The target is halocyanin from Halomarina oriensis: MVGTVVVRGAEGNAPSAPTVVRPETDHVVQMTPDSFVPETLTVEVGASVGWVNGTGIAHSVTASEGRIPDEAAYFASGGFENEDAARADWEGPREGDVTHDQPYTHTFETPGEYDYFCILHEESMRGTVRVTD

The starting antibody Fv, numbered sequentially along each chain (H: heavy, L: light, target residues unprefixed): VH: EVQLVQSGAELKKPGESLKISCKASGYIFEFTIIVWVRQMPGEGLEWMGSILFHYEETRYSLSFEGRVTFSVDKSTTTAYLQWSSLKVSDSAIYYCARLDMLYEHEESLYPWGQGTLVTVSS VL: DIVMTQSPSSLSASVGDRVTITCRASQSIYNHLNWYQQKPGKAPKVLIYAASNLQSGIPSRFSGSGSGSHFTLTISSLQPEDFATYYCQESFRWYSSTFGQGTKVEIK

The two are predicted to dock like this:
Amino acid sequence: MVGTVVVRGAEGNAPSAPTVVRPETDHVVQMTPDSFVPETLTVEVGASVGWVNGTGIAHSVTASEGRIPDEAAYFASGGFENEDAARADWEGPREGDVTHDQPYTHTFETPGEYDYFCILHEESMRGTVRVTD
Amino acid sequence: EVQLVQSGAELKKPGESLKISCKASGYIFEFTIIVWVRQMPGEGLEWMGSILFHYEETRYSLSFEGRVTFSVDKSTTTAYLQWSSLKVSDSAIYYCARLDMLYEHEESLYPWGQGTLVTVSS
Amino acid sequence: DIVMTQSPSSLSASVGDRVTITCRASQSIYNHLNWYQQKPGKAPKVLIYAASNLQSGIPSRFSGSGSGSHFTLTISSLQPEDFATYYCQESFRWYSSTFGQGTKVEIK
Repeated sequence: MVGTVVVRGAEGNAPSAPTVVRPETDHVVQMTPDSFVPETLTVEVGASVGWVNGTGIAHSVTASEGRIPDEAAYFASGGFENEDAARADWEGPREGDVTHDQPYTHTFETPGEYDYFCILHEESMRGTVRVTD
Repeated sequence: EVQLVQSGAELKKPGESLKISCKASGYIFEFTIIVWVRQMPGEGLEWMGSILFHYEETRYSLSFEGRVTFSVDKSTTTAYLQWSSLKVSDSAIYYCARLDMLYEHEESLYPWGQGTLVTVSS
Repeated sequence: DIVMTQSPSSLSASVGDRVTITCRASQSIYNHLNWYQQKPGKAPKVLIYAASNLQSGIPSRFSGSGSGSHFTLTISSLQPEDFATYYCQESFRWYSSTFGQGTKVEIK
């Protein structure tokens, strides 16, 4: 589902960029030029999370394989089955790039901690989803 | 429209603790950041650090890390700045300001609180 | 932390003068730079956001330019109410709001 939602903060800020598609998920994580916000997000089992990139900077949402619960489904923007596949995409077509009109969403079914990162900014752009039961 | 109202002036002695407040009137946006700024007498604006209000994520500038603590009370829409042990060199005006993260833009610091004068002397 | 270097630290000018203040970042911050005006005893007031966008209610004699690491605030024709201190501030990261040292604009 794709929709156009303009979310504004306080009065006095003028719009100047393309409208960002906000996903219809239980929670939202924003991608800034160098970070995920919030960096750590706590949700309950079964919650959906959407990642929104309102920047002109390429970003991925890529689970750190081996740093997610053993029984959890792997997740990566672009729909890759493992970290190697997600990284290989970044060397080619970059189907995992989260753009202003293509947010990434994932539903978390297994309790535990899920570390993830942006491939392009791997050294500095990391996040965690904590799933509680 | 959101306004930030800070607690009143403080006169303290070295070694005392202090907690000052910044109360937001109206709605707090999920991605609202409260920024704390120090201005020493006759000096410029100095960023102390920031707190992501709803998620309570904090970041301190190198100069203030370990020196102060930020916190929030979501039920009263109030942000706090706290010292465990004041020094004379902490004498300054302290501002809070809001930075709302829009999905497509970062924003400027608006509004600002009126400032809290802290005077630390023996 | 990103270091913001502002110049000059002070200047004297007459009503009607064109005033230019510069600000340099220690790394690229793209267009994530804001300008503020502060008068004695008052909180700062935003003039320019995102390097070049004039805040609502601010006179058009104020303009901002630049991107990357080099930025300029210009007051095209200084008015009596413009004697104040001006600050640049980076907003590149959500957790960083570093200010330049300030530029005091005084009446000549």

All structures and effects on binding below are a prediction model's estimates, presumably sensible but never measured.

## Trial 1: H:Tyr103, H:His105, L:Tyr49

The replacements were H:Tyr103 to Lys, H:His105 to Tyr and L:Tyr49 to Phe. Only H:Tyr103, in CDR-H3, had steady contacts, lying against Val7, Val20, Arg22, Val28 and Gln30 and hydrogen bonding to Arg22. Predicted binding was greatly reduced, and no reliable pose emerged. Lysine probably suited the valines and positive Arg22 poorly, although its effect was not isolated.

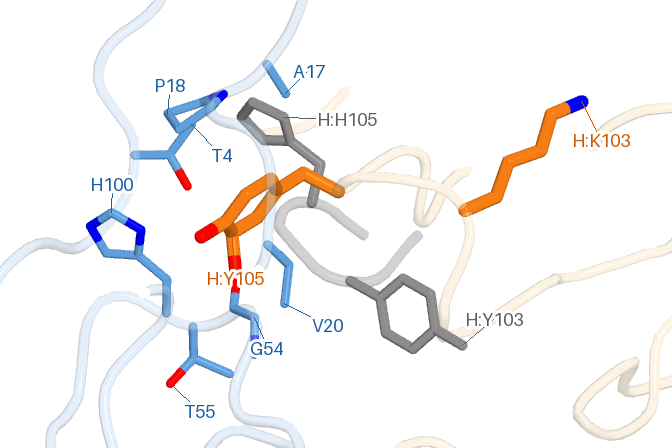
H:His105 to Tyr and H:Tyr103 to Lys near Val20, Gly54 and Thr55, with old side chains gray, new ones orange and target residues blue. In every panel, a dashed line is a polar contact in that particular model; some don't hold up in repeat predictions, and the text doesn't count them.

## Trial 2: H:Arg59

H:Arg59 to Phe replaced the CDR-H2 residue that formed a salt bridge with Glu39. This was predicted to be strongly deleterious. The antibody could not be placed with confidence, plausibly because a neutral ring cannot pair with a carboxylate.

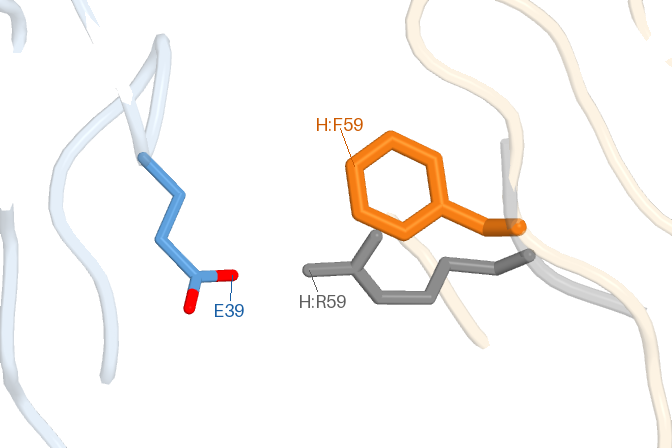
H:Arg59 to Phe beside Glu39, overlaid on the earlier pose.

## Trial 3: H:Phe31, H:Glu104, L:Tyr95

H:Phe31 to Arg, H:Glu104 to His and L:Tyr95 to Gly came together. The phenylalanine had touched Gln30 and Val37, the glutamate had touched Val20, and the tyrosine had hydrogen bonded to Asp34. Predicted binding was reduced. In a shifted pose, H:Arg31 kept only Gln30, H:His104 grazed the surface and L:Gly95 lost contact. New light-chain contacts with Pro33 and Ile57 apparently did not compensate.

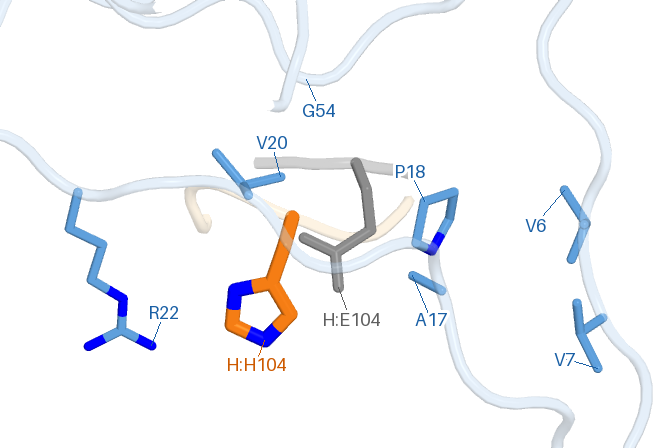
H:Glu104 to His near Ala17, Pro18 and Val20.

## Trial 4: H:Met101

H:Met101 to Leu altered a CDR-H3 residue that rested on Gln30 and Val37, its backbone hydrogen bonded to Gln30. Predicted binding improved, making this the best design so far. The pose shifted, and leucine kept those contacts while adding Thr32. Its branched, less flexible side chain may have fitted more snugly.

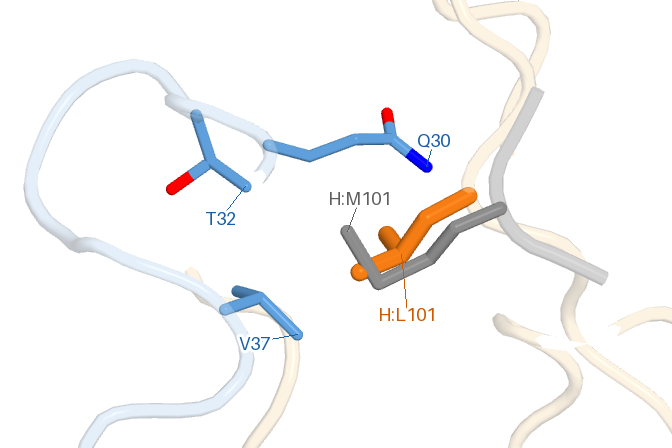
H:Met101 to Leu with Gln30, Thr32 and Val37.

## Trial 5: H:Glu57, H:Arg59, H:Glu104

This trial combined H:Glu57 to Leu, H:Arg59 to Asn and H:Glu104 to Pro. H:Glu57 had contacted Pro38 and the like-charged Glu39 and hydrogen bonded to the backbone of Glu39 and Thr40. H:Arg59 had paired with Glu39, while H:Glu104 only brushed the target. Predicted binding fell sharply, leaving no dependable pose. Losing the hydrogen bonds and salt bridge probably outweighed any relief of repulsion, and proline may have distorted CDR-H3.

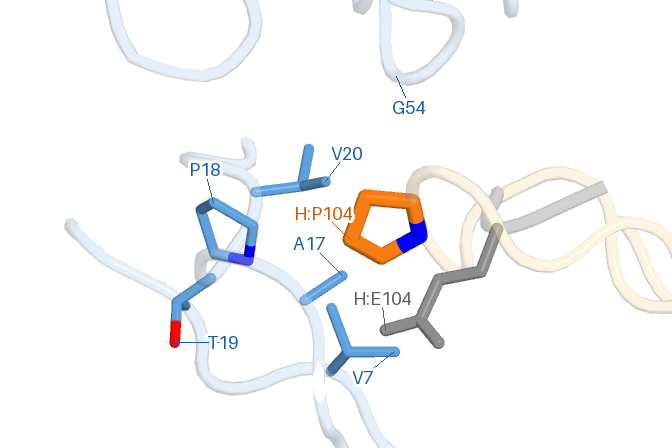
H:Glu104 to Pro near Pro18, Thr19, Val20 and Gly54.

## Trial 6: H:Glu57, H:Tyr103, L:Arg93

Next came H:Glu57 to Tyr, H:Tyr103 to Phe and L:Arg93 to Ser. The glutamate had gripped the target backbone, the tyrosine had met Val20, Arg22, Gln30 and Val52, and the arginine had formed a salt bridge with Asp34. The set was predicted to be highly deleterious. No convincing complex formed in the model, perhaps because several polar groups vanished at once.

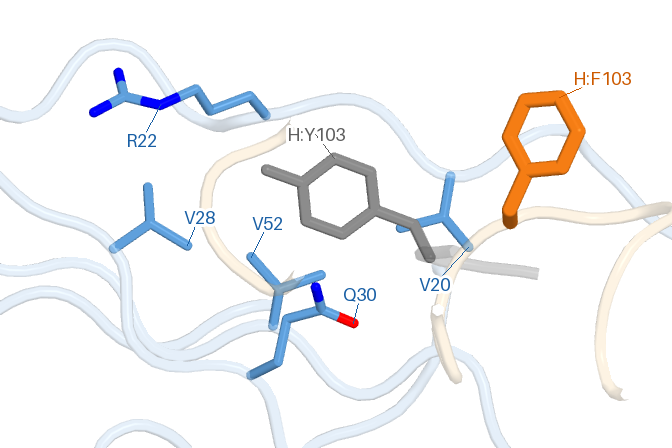
H:Tyr103 to Phe, overlaid on the earlier pose, with Val20, Arg22, Gln30 and Val52.

## Trial 7: H:Leu101

H:Leu101 to Tyr enlarged the side chain facing Gln30, Thr32 and Val37. Predicted binding was much reduced, and the pose became uncertain. The ring was probably too bulky for a site that accepted methionine and leucine.

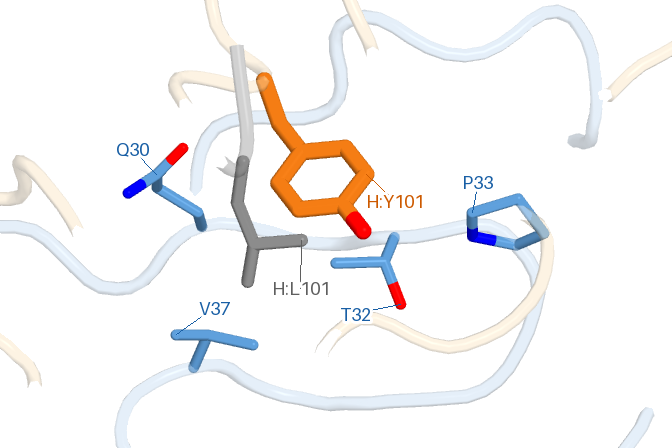
H:Leu101 to Tyr with Gln30, Thr32, Pro33 and Val37.

## Trial 8: H:His105

H:His105 to Asp changed a residue that only skimmed Gly54. It was predicted to be neutral and was not kept. Aspartate made no steady contact, while L:Tyr49 gained a hydrogen bond to Asn13. There was apparently little here to lose.

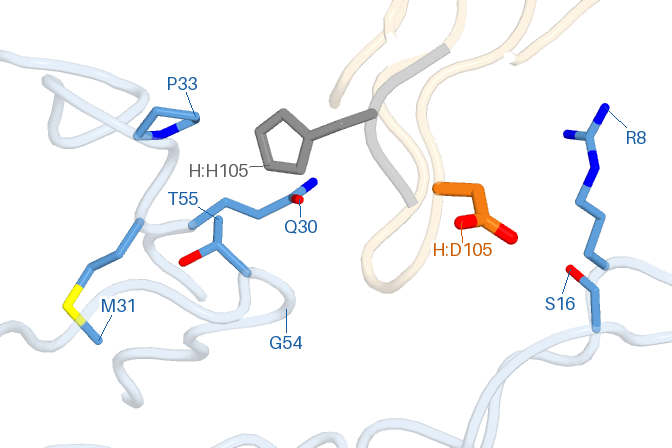
H:His105 to Asp near Arg8, Gly54 and Thr55.

## Trial 9: H:Phe31, H:Glu104, L:His32

The replacements were H:Phe31 to Ser, H:Glu104 to Ile and L:His32 to Phe. H:Phe31 had covered Val28, Gln30 and Val37, whereas the others had little or no contact. Together they were predicted to be deleterious. The pose moved and L:Phe32 reached Pro33, Thr55 and Ile57, but H:Ser31 kept only Gln30 and H:Ile104 scarcely met Thr55. H:Glu57 lost its packing and H:Leu101 its hydrogen bond, so heavy-chain losses probably dominated.

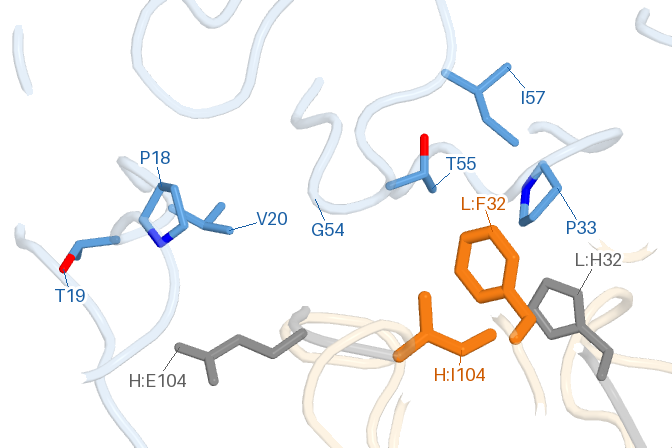
H:Glu104 to Ile and L:His32 to Phe with Val20, Pro33, Thr55 and Ile57.

## Trial 10: L:Trp94

L:Trp94 to Ile shrank a CDR-L3 residue lying against Val37. The replacement was predicted to be beneficial and was carried forward. Isoleucine only grazed Thr32, but neighboring L:Tyr95 traded its Asp34 hydrogen bond for packing against Ser35 and Val37. Removing the large indole may have let that tyrosine settle in.

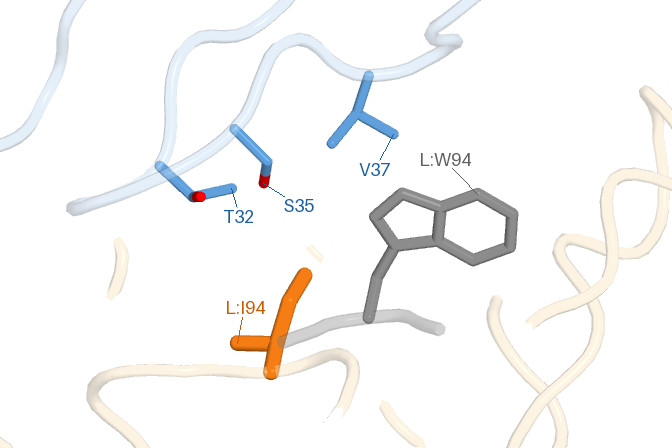
L:Trp94 to Ile with Thr32, Ser35 and Val37.

## Trial 11: H:Arg59, H:Leu101, L:Arg93

H:Arg59 to Lys, H:Leu101 to Lys and L:Arg93 to Ser changed the partners of Glu39 and Asp34 and the leucine on Gln30, Thr32 and Val37. Predicted binding dropped far below that of the best design so far. In a shifted pose, H:Lys59 lost Glu39, H:Lys101 kept only its backbone hydrogen bond, and L:Ser93 hydrogen bonded to Asp34. Losing both salt bridges and nonpolar packing was the likely cause. Positive charge at H:59 did not preserve the bridge in this combination.

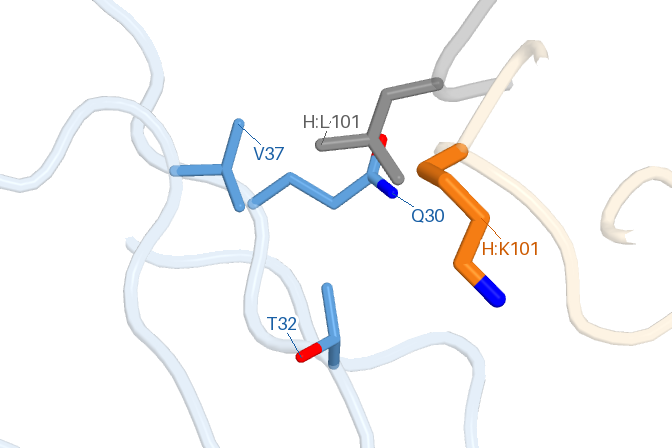
H:Leu101 to Lys with Gln30, Thr32 and Val37.

## Trial 12: H:His105

H:His105 to Asp was tried again, now that the histidine touched Thr32, Gly54 and Thr55 and hydrogen bonded to the Met31 backbone. Predicted binding was essentially unchanged, and histidine stayed. Aspartate merely brushed Gly54, and packing of H:Leu101 on Gln30 and H:Leu102 on Arg8 disappeared. A new hydrogen bond from the H:Tyr103 backbone to Gln30 may have offset this.

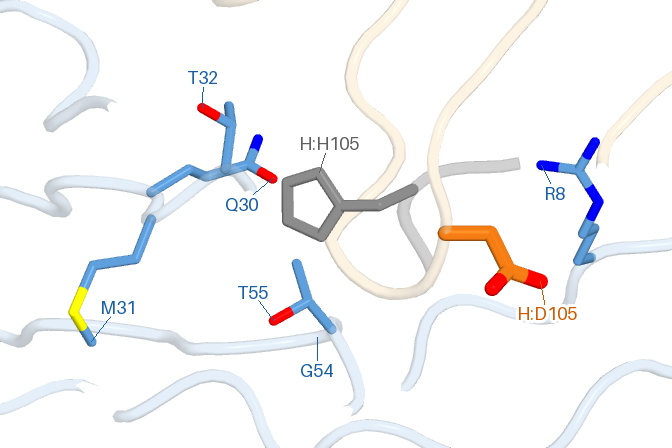
H:His105 to Asp with Met31, Thr32, Gly54 and Thr55.

## Trial 13: L:Leu54

L:Leu54 to Gln altered a CDR-L2 residue in faint contact with Asn13. The prediction was neutral, and leucine was retained. Glutamine found no steady partner, suggesting a position too peripheral to matter.

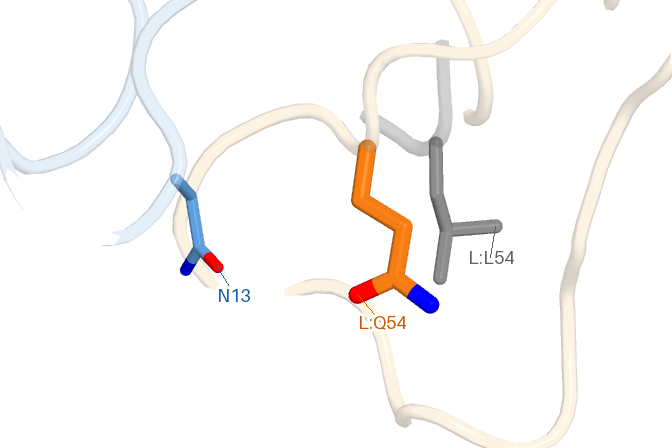
L:Leu54 to Gln near Asn13.

## Trial 14: H:His105, H:Ser108, L:His32

H:His105 to Asp was joined by H:Ser108 to Gly and L:His32 to Phe. H:His105 had contacted Met31, Thr32, Gly54 and Thr55, L:His32 had touched Pro33, and H:Ser108 had no steady partner. Predicted binding was improved, and all three were kept. The pose shifted, with L:Phe32 spanning Pro33, Thr55 and Ile57, H:Asp105 grazing Arg8 and H:Gly108 staying clear. The other CDR-H3 contacts changed as in trial 12.

Since the aspartate alone had been neutral, phenylalanine on this largely nonpolar patch was a plausible contributor, and its benefit may have been masked in trial 9. However, glycine could also have reshaped CDR-H3.

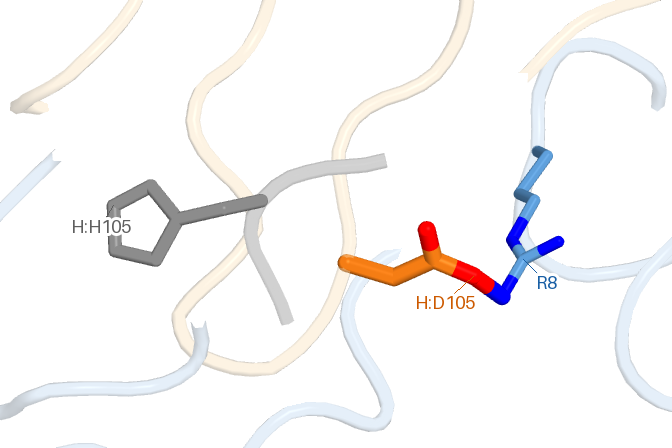
H:His105 to Asp near Arg8, with the old binder overlaid on the new pose.

## Trial 15: H:Tyr55

H:Tyr55 to Leu removed a CDR-H2 ring resting on Pro38 and Leu41. It was predicted to be severely deleterious, and no trustworthy pose remained. Aromatic faces stack well on proline, an interaction leucine probably could not replace.

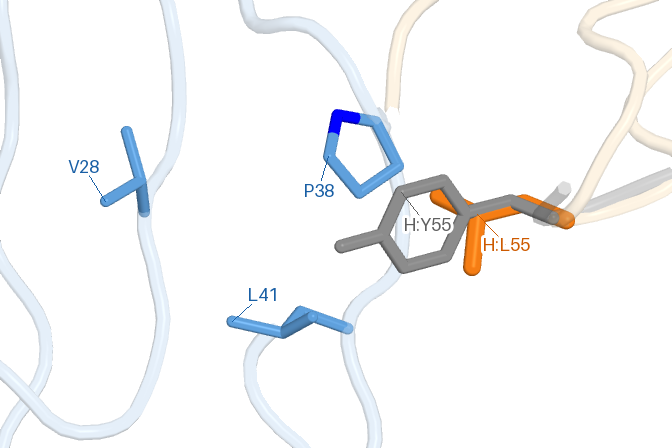
H:Tyr55 to Leu, overlaid on the earlier pose, with Val28, Pro38 and Leu41.

## Trial 16: H:Leu101, L:Tyr49, L:Tyr95

This trial combined H:Leu101 to His, L:Tyr49 to Lys and L:Tyr95 to Phe. H:Leu101 had contacted Gln30 and Val37, framework residue L:Tyr49 had leaned on Arg8, and L:Tyr95 had covered Ser35 and Val37. Predicted binding was reduced. As the pose moved, L:Phe95 kept its packing, but H:His101 and L:Lys49 disengaged, making them the likelier causes. Histidine may have been too polar, and Arg8 may have repelled lysine.

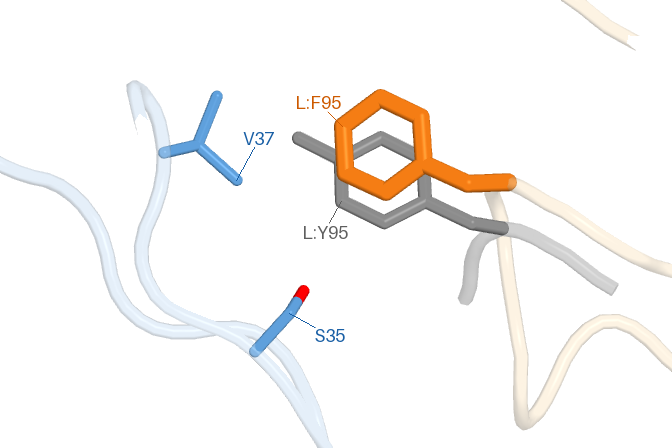
L:Tyr95 to Phe with Ser35 and Val37.

## Trial 17: H:Phe31

H:Phe31 to Val shortened the CDR-H1 side chain spanning Val28, Gln30 and Val37. A large reduction in binding was predicted. Valine reached only Gln30, and in the altered pose L:Arg93 lost its packing on Asp34, although H:Tyr55 gained a hydrogen bond to His27. Arginine and serine had also missed the target valines, suggesting that a broad ring was needed.

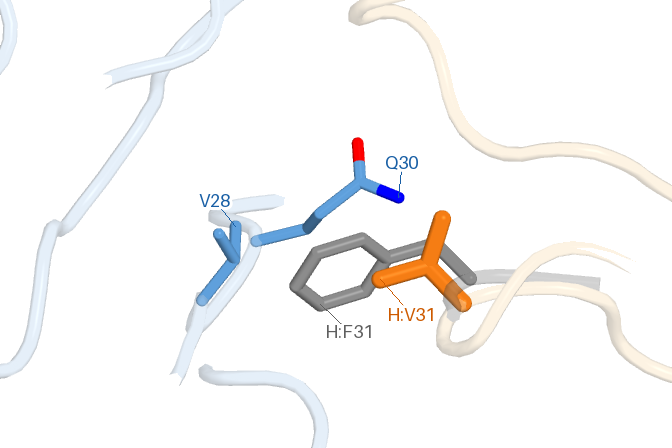
H:Phe31 to Val with Val28 and Gln30, the old binder overlaid on the new pose.

## What the predictions favored

The best design overall came from trial 14, with predicted binding greatly improved over the start. It carried H:Met101 to Leu, H:His105 to Asp, H:Ser108 to Gly, L:His32 to Phe and L:Trp94 to Ile.

Its sequence: VH: EVQLVQSGAELKKPGESLKISCKASGYIFEFTIIVWVRQMPGEGLEWMGSILFHYEETRYSLSFEGRVTFSVDKSTTTAYLQWSSLKVSDSAIYYCARLDLLYEDEEGLYPWGQGTLVTVSS VL: DIVMTQSPSSLSASVGDRVTITCRASQSIYNFLNWYQQKPGKAPKVLIYAASNLQSGIPSRFSGSGSGSHFTLTISSLQPEDFATYYCQESFRIYSSTFGQGTKVEIK

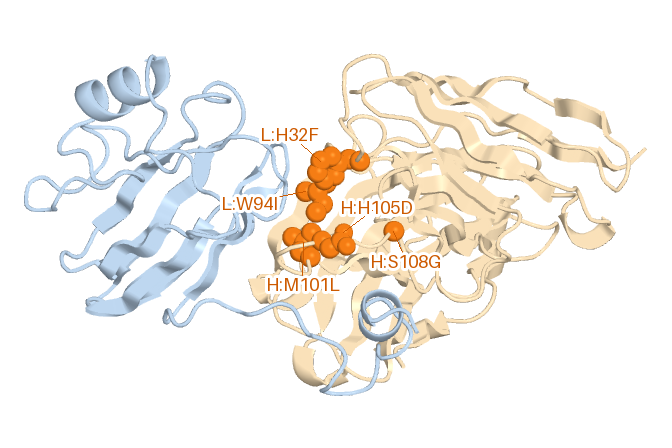
The final complex, with the target pale blue, the binder pale orange and side chains differing from the start as orange spheres.

The predictions favored aromatic rings on the target's nonpolar patches. Single replacements supported H:Phe31 over Val28 and Val37, and H:Tyr55 over Pro38 and Leu41. Evidence for H:Tyr103 near Val20, L:Phe32 on Pro33 and Ile57, and a ring at L:95 came only from contacts and combined replacements. Around Thr32 and Val37, medium-sized aliphatic residues were preferred, namely leucine at H:101 and isoleucine at L:94.

The favored designs also paired H:Arg59 with Glu39 and L:Arg93 with Asp34, and kept H:Glu57 hydrogen bonded to the target backbone. H:105 and L:54 tolerated change. The predictions argued against shrinking the rings at H:31 and H:55, giving up the salt bridges, or placing a bulky or polar side chain at H:101.